# An Antibody Fv Against a DUF2624 Protein, Residue by Residue

The target was the DUF2624 domain-containing protein from Cerasibacillus: MSEFLMELIKRRIKLITTEEILSYSKQYGFSISRPEAVAIMNYLKTTPIEALQSKKSLISNLEKLTTVATAKKAEKLLNQLIKTYGLDYLFKD

The starting antibody Fv, numbered sequentially along each chain, was: VH: EVQLVQSGPELKKPGASVKVSCKASGYNITMMPINWVRQAPGQGLEWMGWIFAWVDYTTYADDFKGRFVFSLDTSVSTAYLQISSLKAEDTAVYYCERKGIDSNWGQGTLVTVSS VL: DIQVTQSPSSLSASVGDRVTITCITSTDGNYDINWYQQKPGKVPKLLISGTSDLQPGVPSRFSGSGSGTDFTLTISSLQPEDVATYYCLQQYKGRFTFGQGTKVEIK

Backbone model:
């Protein structure tokens, strides 16, 4: 189960678009710009999935691509979503 | 404003099929899982499973593998629950739920199966 | 499959009473519980996520606590509008299990 879901996530991240990132941003109340969304898209597409399984690495890189305030809000949201679905087992840290 | 609006009540005979719809508005239906929950008359809530179009993934609770099929038509922002070979014990209210950090529920669809 | 057992199945209390509902799970202690309220004739409503996080607009008399396999929902001072059935929901690796529910009534 976990290997199958992780494989689907890996495949889908390679297809992520700027518009999807902006849509999620709007849905969760983030104020990110289109250039920031492009940078996030490129980060997700070019980063090996093993590195994306580090919550710390994800948030650190999001801070560099956006702002400290955005990164803190994203960290809270990520932790809440992981807890909502019981998905902590998908992450190394 | 997120809203989930379900199709109206259904009266069916055993052996028939039913398709319950759940139309979403106020967000992109593909970007959040849709859960289905059953509640038989006078009984508790049962989680049936969820569908998440973003990753093309559907999961069913063990008791709902087989005759229960989730699907989604993104062109009309609508999730569907199809139940085949209806049995009397399928009589229940069926809810769709958008589950995230908050929770939005459809109003429920009563499916009555009687001979 | 994961088992989730609520107790009591029903209770009757006076306005102002402290009410406690217990949810026991069959898994190890690494998972959270959500709490839902369903008033008579209404759709369910999420009260508490992540074991203890109140949803916006939920009165502060509601609280959640617990860890491991034992979790509680507490209503510090029962009000007439709290008449409902309460359900816990455990999440485990992308799957969910409801408790059987606890019906709360006013004496």
């Amino acid at each position: 189960m976990s290997e199958f879901l992780m494989e689907l996530i890996k495949r889908r991240i390679k297809l992520i678009t700027t518009e999807e990132i902006l849509s999620y941003s709007k849905q969760y109340g983030f104020s990110i710009s289109r250039p920031e969304a492009v940078a996030i898209m490129n980060y997700l597409k070019t980063t090996p999935i093993e590195a994306l399984q580090s919550k710390k690495s994800l948030i650190s890189n999001l801070e560099k691509l956006t702002t400290v305030a955005t990164a803190k809000k994203a960290e809270k949201l990520l932790n809440q979503l992981i807890k909502t679905y019981g998905l902590d087992y998908l992450f190394k840290d | 404003e997120v809203q989930l609006v379900q199709s109206g009540p259904e009266l069916k005979k055993p052996g028939a099929s039913v398709k319950v719809s759940c139309k979403a508005s106020g967000y992109n239906i593909t970007m959040m899982p849709i859960n289905w929950v059953r509640q038989a008359p006078g009984q508790g809530l049962e989680w049936m499973g969820w569908i998440f179009a973003w990753v093309d993934y559907t999961t069913y609770a063990d008791d709902f593998k087989g005759r229960f099929v989730f699907s989604l038509d993104t062109s009309v922002s609508t999730a569907y629950l199809q139940i085949s070979s209806l049995k009397a014990e399928d009589t229940a209210v069926y809810y769709c739920e958008r589950k995230g950090i908050d929770s939005n529920w459809g109003q429920g669809t009563l499916v009555t199966v009687s001979s | 499959d994961i088992q989730v057992t609520q107790s009591p199945s029903s209770l009757s209390a006076s306005v102002g009473d402290r009410v406690t509902i217990t949810c026991i799970t069959s898994t190890d202690g690494n998972y959270d519980i959500n709490w839902y309220q369903q008033k008579p004739g209404k759709v369910p409503k999420l009260l508490i996520s992540g074991t203890s996080d109140l949803q916006p607009g939920v009165p502060s008399r509601f609280s959640g606590s617990g860890s491991g396999t034992d979790f509680t929902l507490t209503i510090s001072s029962l009000q007439p509008e709290d008449v409902a059935t309460y359900y816990c929901l455990q999440q485990y690796k992308g799957r969910f299990t409801f408790g059987q529910g606890t019906k709360v009534e006013i004496k």

Every structure and binding outcome here was predicted by computation, and none was measured.

## CDR-H3 and the target's C-terminal region

Round 1 tried heavy-chain Ile101Val, and the bottom line was improved predicted binding. Isoleucine had rested against target Leu77, Gln80 and Leu81, and valine, one carbon smaller, reached the same residues. Perhaps the shorter branched side chain fitted more comfortably, but the contacts alone did not explain the gain. This design became the reference, the running best against which the next round was judged.

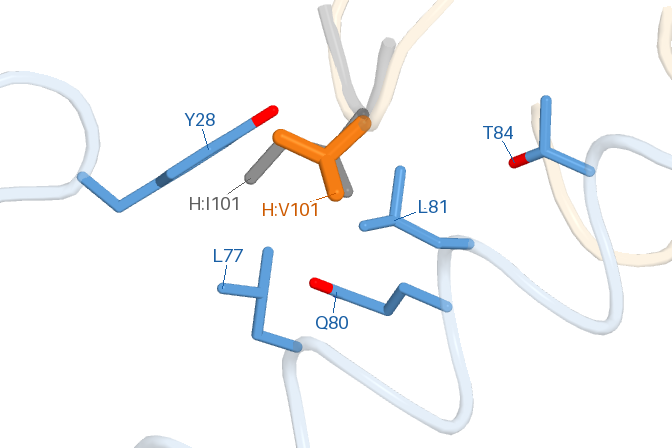
Heavy-chain Ile101Val, with the old side chain in gray, the new one in orange, and target Tyr28, Leu77, Gln80, Leu81 and Thr84 in blue. Here and below, any dashes link polar atoms that lie close in one sampled model; the text counts only contacts that most of the models share.

The round 2 variant, heavy-chain Lys99Met, was predicted to bind less strongly. Lysine had lain along target Thr84 and Tyr85, with its backbone hydrogen-bonded to that tyrosine. Methionine only leaned on the tyrosine, which also lost touch with heavy-chain Pro33 and Trp50. A long, flexible side chain was apparently not enough, so lysine stayed.

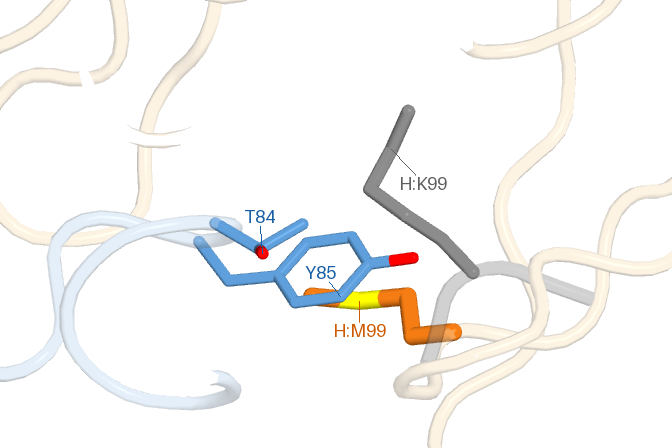
Heavy-chain Lys99Met beside target Thr84 and Tyr85.

## CDR-L3 and the heavy-chain loops around target Tyr85

When light-chain Phe96Ser was applied in round 3, binding was expected to weaken. The phenylalanine in CDR-L3 had pressed against target Thr84 and Tyr85, whereas serine found no lasting partner. The hydrogen bond from light-chain Gln91 to the backbone of target Lys83 went too. A small polar group presumably could not replace the ring's broad surface.

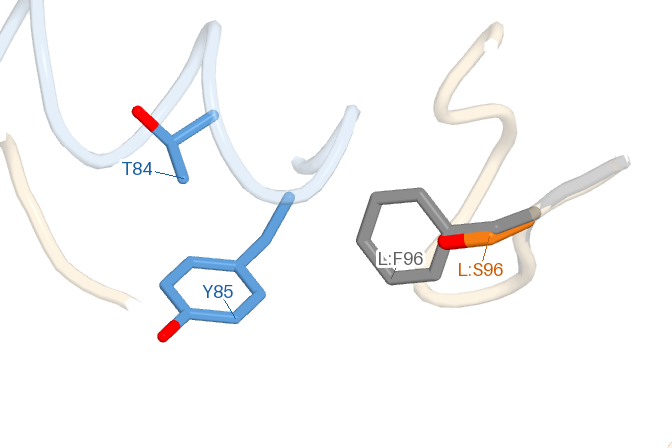
Light-chain Phe96Ser with target Thr84 and Tyr85.

Round 4, light-chain Lys93Gly, was flagged for lower predicted affinity. This CDR-L3 lysine had touched target Tyr89 and shared a backbone-to-backbone hydrogen bond with target Gly86. Glycine merely grazed target Met1, Tyr85 and Gly86. Removing the side chain may have both taken away surface and loosened the loop.

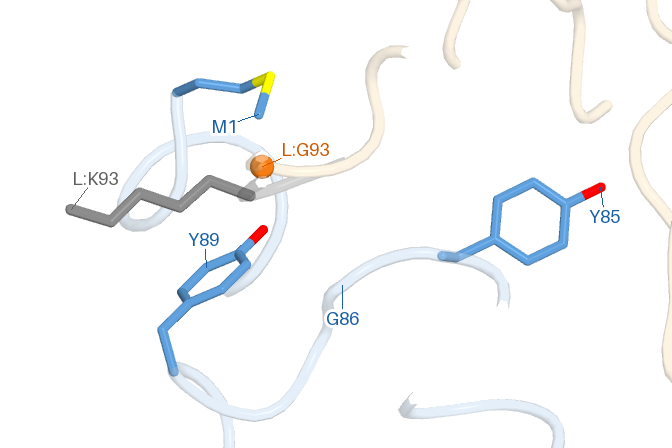
Light-chain Lys93Gly among target Met1, Tyr85, Gly86 and Tyr89.

For heavy-chain Asn35Asp in round 5, the verdict was poorer predicted binding. The CDR-H1 asparagine had only brushed target Tyr85, and aspartate made no stable contact. Some contacts appeared elsewhere, but heavy-chain Trp50 left target Tyr85 and heavy-chain Val101 left target Leu81. Since asparagine and aspartate are nearly the same shape, the new negative charge was the likely trouble.

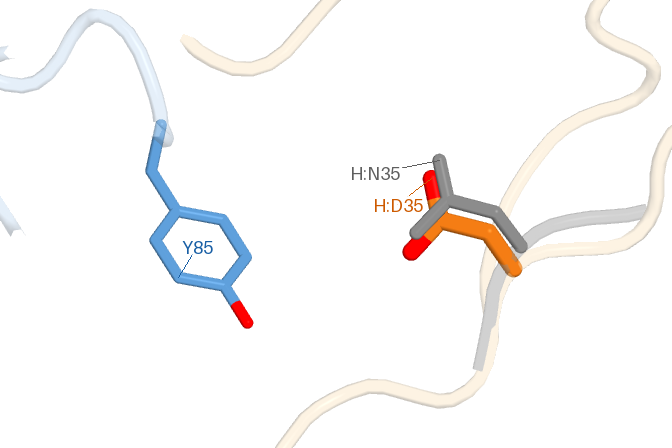
Heavy-chain Asn35Asp near target Tyr85.

The light-chain Lys93Ile variant of round 6 was predicted to bind less tightly. Isoleucine still met target Tyr89, but the backbone bond to target Gly86 disappeared, and new hydrogen bonds from heavy-chain Asn35 and light-chain Gln91 did not compensate. Glycine had lost that same bond, which suggested that lysine mattered partly for the loop shape it allowed.

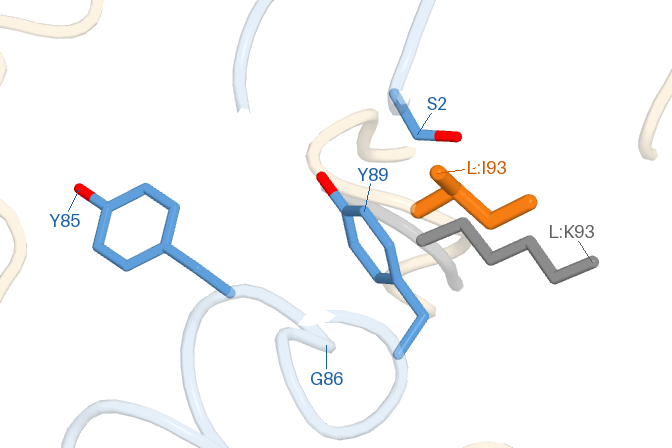
Light-chain Lys93Ile with target Ser2, Tyr85, Gly86 and Tyr89.

With light-chain Arg95Tyr in round 7, the hold on the target was expected to weaken sharply. Arginine had scarcely reached target Tyr85, and the new ring had no consistent partner. Along the same loop, however, light-chain Lys93 lost its backbone bond to target Gly86, while light-chain Gln91 left target Tyr85 and bonded to that glycine. The damage therefore seemed indirect, perhaps a reshaping of CDR-L3.

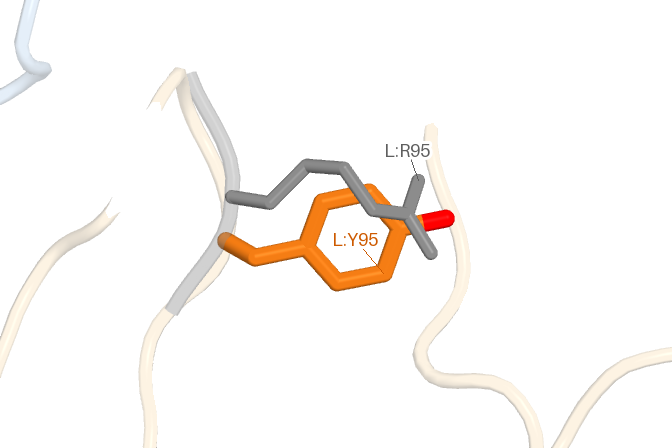
Light-chain Arg95Tyr, with no target residue near enough to draw.

Round 8 brought heavy-chain Pro33Ala, and computed affinity went down. Both residues sat against target Tyr85, and nothing changed elsewhere, so the contacts offered no explanation. One possibility was that proline's constrained backbone helped hold CDR-H1 in shape.

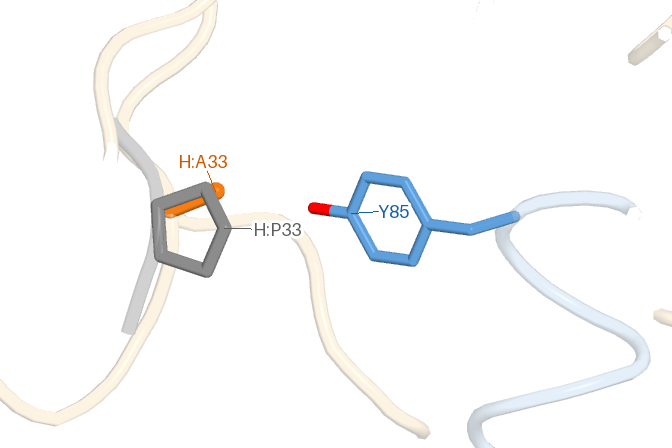
Heavy-chain Pro33Ala beside target Tyr85.

The upshot of light-chain Gln91Leu in round 9 was poorer modelled binding. Glutamine had spanned target Lys83 through Gly86 and hydrogen-bonded to the backbone of that lysine. Leucine retained only target Thr84, while heavy-chain Trp50 came away from target Tyr85. Although heavy-chain Gly100 gained a backbone bond to target Thr84, leucine seemed a poor fit around the tyrosine.

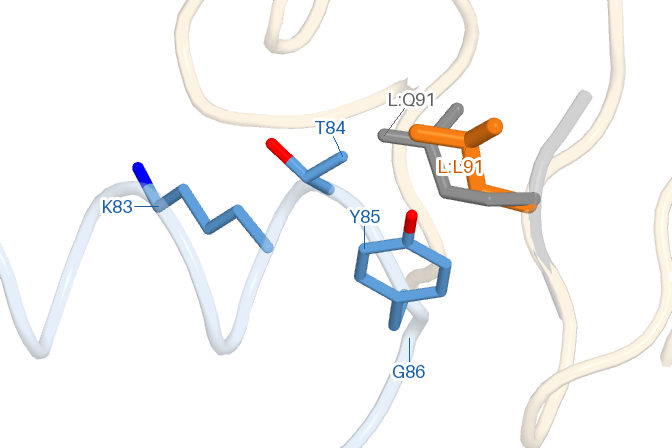
Light-chain Gln91Leu with target Lys83, Thr84, Tyr85 and Gly86.

In round 10, the heavy-chain Lys99Tyr variant was predicted to bind far less strongly. Tyrosine preserved lysine's contacts and even added a hydrogen bond to the backbone of target Thr84. Yet heavy-chain Trp50 lost target Tyr85, and light-chain Phe96 lost target Thr84. The bulky ring may have crowded its neighbours as well as removing a charge, though the contacts did not account for so large a drop.

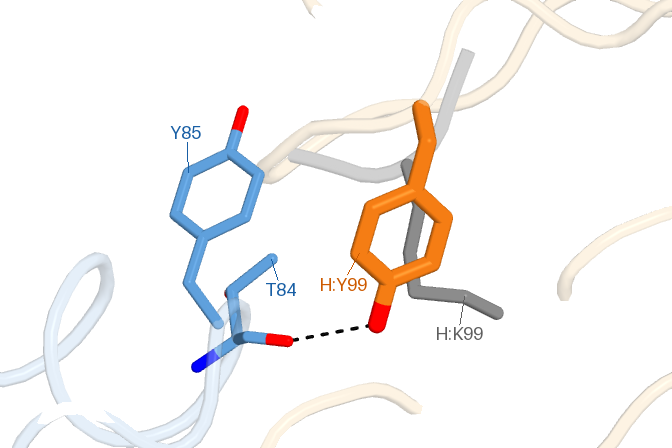
Heavy-chain Lys99Tyr alongside target Thr84 and Tyr85.

When light-chain Gln91Val went in for round 11, binding was expected to strengthen. Valine gave up glutamine's hydrogen bond and broad reach, but unlike leucine it stayed against target Tyr85. Heavy-chain Asn35 now hydrogen-bonded to that tyrosine, while target Lys83 gained a contact with light-chain Asp32 and a bond to the backbone of light-chain Gly50.

Greasiness alone could not explain this, since leucine is hydrophobic too. The more compact valine may have let the surrounding loops settle. The substitution joined heavy-chain Ile101Val in the reference.

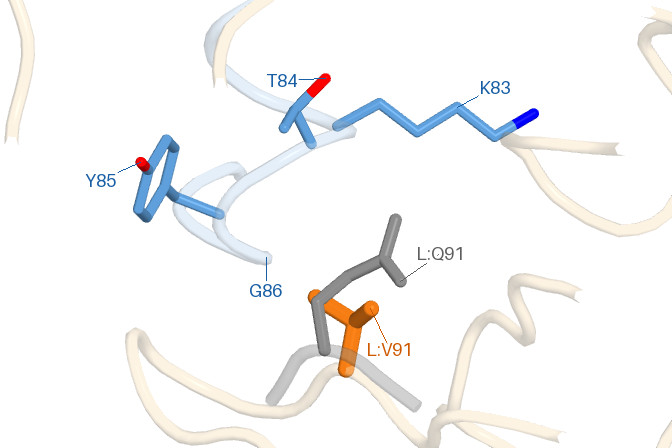
Light-chain Gln91Val with target Lys83, Thr84, Tyr85 and Gly86.

Round 12, heavy-chain Lys99Thr, registered a fall in predicted affinity. Threonine kept target Thr84 and the backbone bond to target Tyr85, but no longer lay against that tyrosine, which also lost its bond to heavy-chain Asn35. Methionine, tyrosine and threonine had each disturbed this cluster. Lysine's slender reach and charged tip may both have mattered, although it showed no salt bridge to the target.

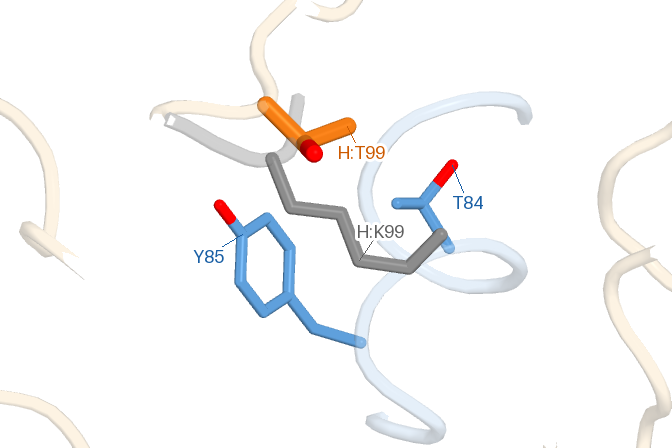
Heavy-chain Lys99Thr next to target Thr84 and Tyr85.

## CDR-H1, from the target's Ser23–Tyr28 helix to Tyr85

The bottom line on heavy-chain Met31Gln in round 13 was essentially unchanged predicted binding. Methionine had covered target Tyr24, Gln27 and Tyr28. Glutamine let go of the last but hydrogen-bonded to target Ser23 and Gln27, and heavy-chain Trp54 gained a bond to target Glu20. Polar groups must shed water to pair up, so the trade may have been even. The reference kept methionine.

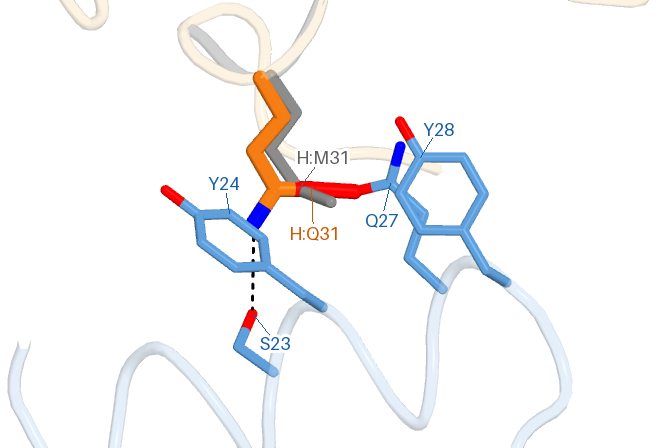
Heavy-chain Met31Gln with target Ser23, Tyr24, Gln27 and Tyr28.

The heavy-chain Met32Glu variant of round 14 was predicted to bind more strongly. Methionine had nestled against target Tyr28 and Leu81. Glutamate left the leucine but stayed with the tyrosine and hydrogen-bonded to it, and a carboxylate is a natural acceptor for a tyrosine hydroxyl.

Heavy-chain Val101 also switched from target Gln80 and Leu81 to target Tyr28, and heavy-chain Trp54 bonded to target Glu20. The gain plausibly came from the new polar pairing together with these adjustments. The substitution was carried into the reference.

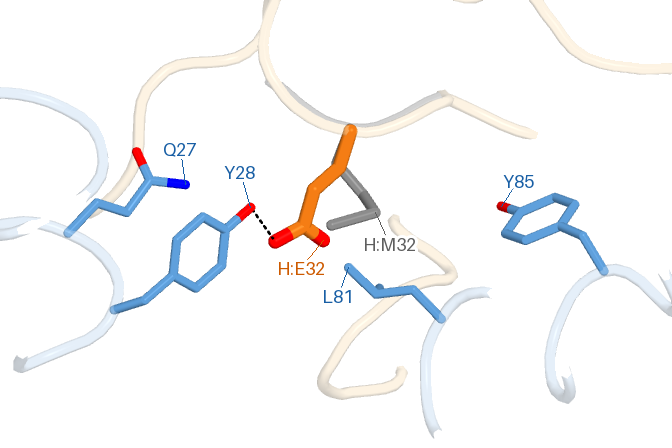
Heavy-chain Met32Glu among target Gln27, Tyr28, Leu81 and Tyr85.

With heavy-chain Asn28Gln in round 15, binding was expected to remain about the same. Both residues hydrogen-bonded to target Gln27 through their own backbone, so side-chain length probably mattered little. The bond from heavy-chain Trp54 to target Glu20 vanished at no evident cost. Asparagine was retained.

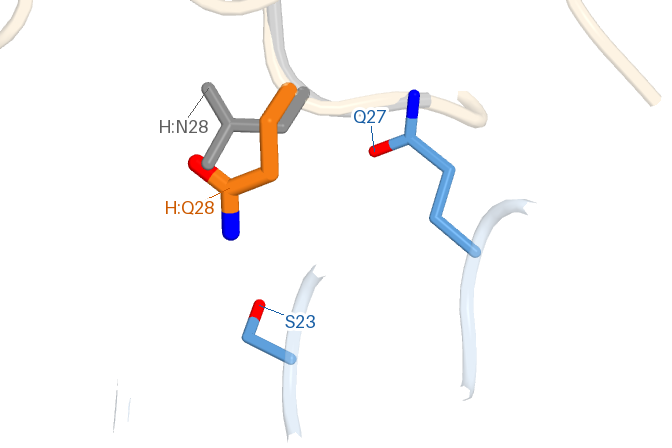
Heavy-chain Asn28Gln near target Ser23 and Gln27.

Round 16, heavy-chain Pro33Glu, was flagged for a steep fall in predicted affinity. Glutamate touched target Tyr85 just as proline had. However, heavy-chain Glu32 no longer lay snugly against target Tyr28, and heavy-chain Trp54 lost a hydrogen bond to target Tyr24. Putting one acid beside another, with proline's constraint gone, may have distorted the loop.

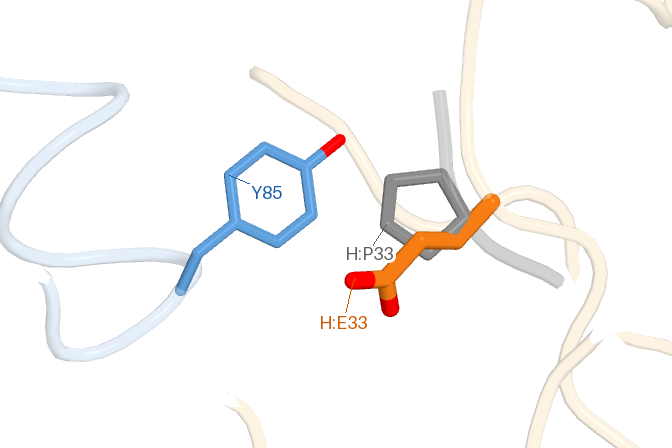
Heavy-chain Pro33Glu beside target Tyr85.

For heavy-chain Pro33Arg in round 17, the verdict was much poorer predicted binding. Arginine also kept contact with target Tyr85, but that tyrosine lost heavy-chain Asn35 and Trp50 as partners, and heavy-chain Trp54 lost its bond to target Glu20. With alanine costly and either charge very costly, this position seemed to suit something compact, uncharged and rigid. Proline stayed.

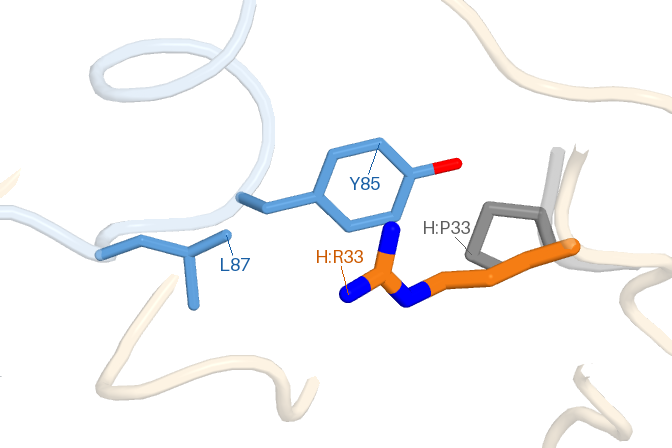
Heavy-chain Pro33Arg with target Tyr85 and Leu87.

## The whole interface

The best design overall carried heavy-chain Met32Glu/Ile101Val and light-chain Gln91Val. It was predicted to bind far better than the starting Fv, and its interface was modelled with confidence.

Its sequence was: VH: EVQLVQSGPELKKPGASVKVSCKASGYNITMEPINWVRQAPGQGLEWMGWIFAWVDYTTYADDFKGRFVFSLDTSVSTAYLQISSLKAEDTAVYYCERKGVDSNWGQGTLVTVSS VL: DIQVTQSPSSLSASVGDRVTITCITSTDGNYDINWYQQKPGKVPKLLISGTSDLQPGVPSRFSGSGSGTDFTLTISSLQPEDVATYYCLQVYKGRFTFGQGTKVEIK

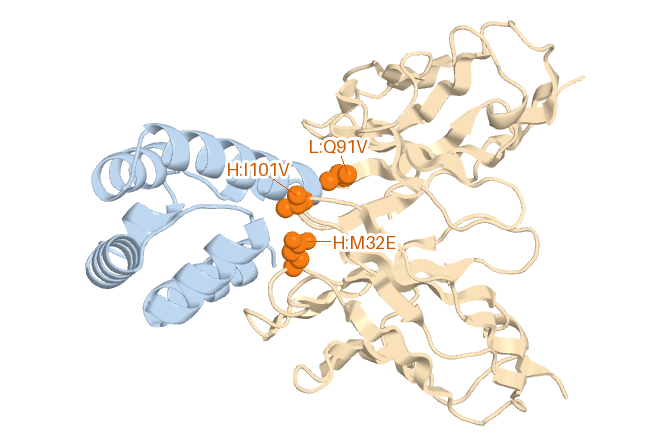
The final complex, with the target in pale blue, the binder in pale orange, and side chains that differ from the start as orange spheres.

So what did this target want from a binder? Above all, the predictions favored a well-fitted enclosure for target Tyr85. The heavy chain supplied rigid Pro33, neutral hydrogen-bonding Asn35, aromatic Trp50 and long, charged Lys99. The light chain supplied compact Val91, aromatic Phe96 and the backbone of Gly94. Next door, light-chain Lys93 held target Gly86 and Tyr89, and light-chain Arg95 was worth keeping despite little direct contact.

At target Tyr28, the predictions favored a hydrogen-bond acceptor, heavy-chain Glu32, with a small hydrophobic neighbour, heavy-chain Val101. Heavy-chain positions 28 and 31 each tolerated glutamine. Heavy-chain Trp54, Val55 and Tyr57 laid hydrophobic surface along the target's N-terminal helix, and light-chain Asp53 formed a salt bridge with target Lys83, though none of these was varied.

The predictions argued against charge at heavy-chain position 33, an acid at heavy-chain 35, tyrosine at heavy-chain 99 or light-chain 95, leucine at light-chain 91, and cutting back light-chain Lys93 or Phe96. An added hydrogen bond did not guarantee a predicted gain, particularly when the residues around target Tyr85 were disturbed along the way.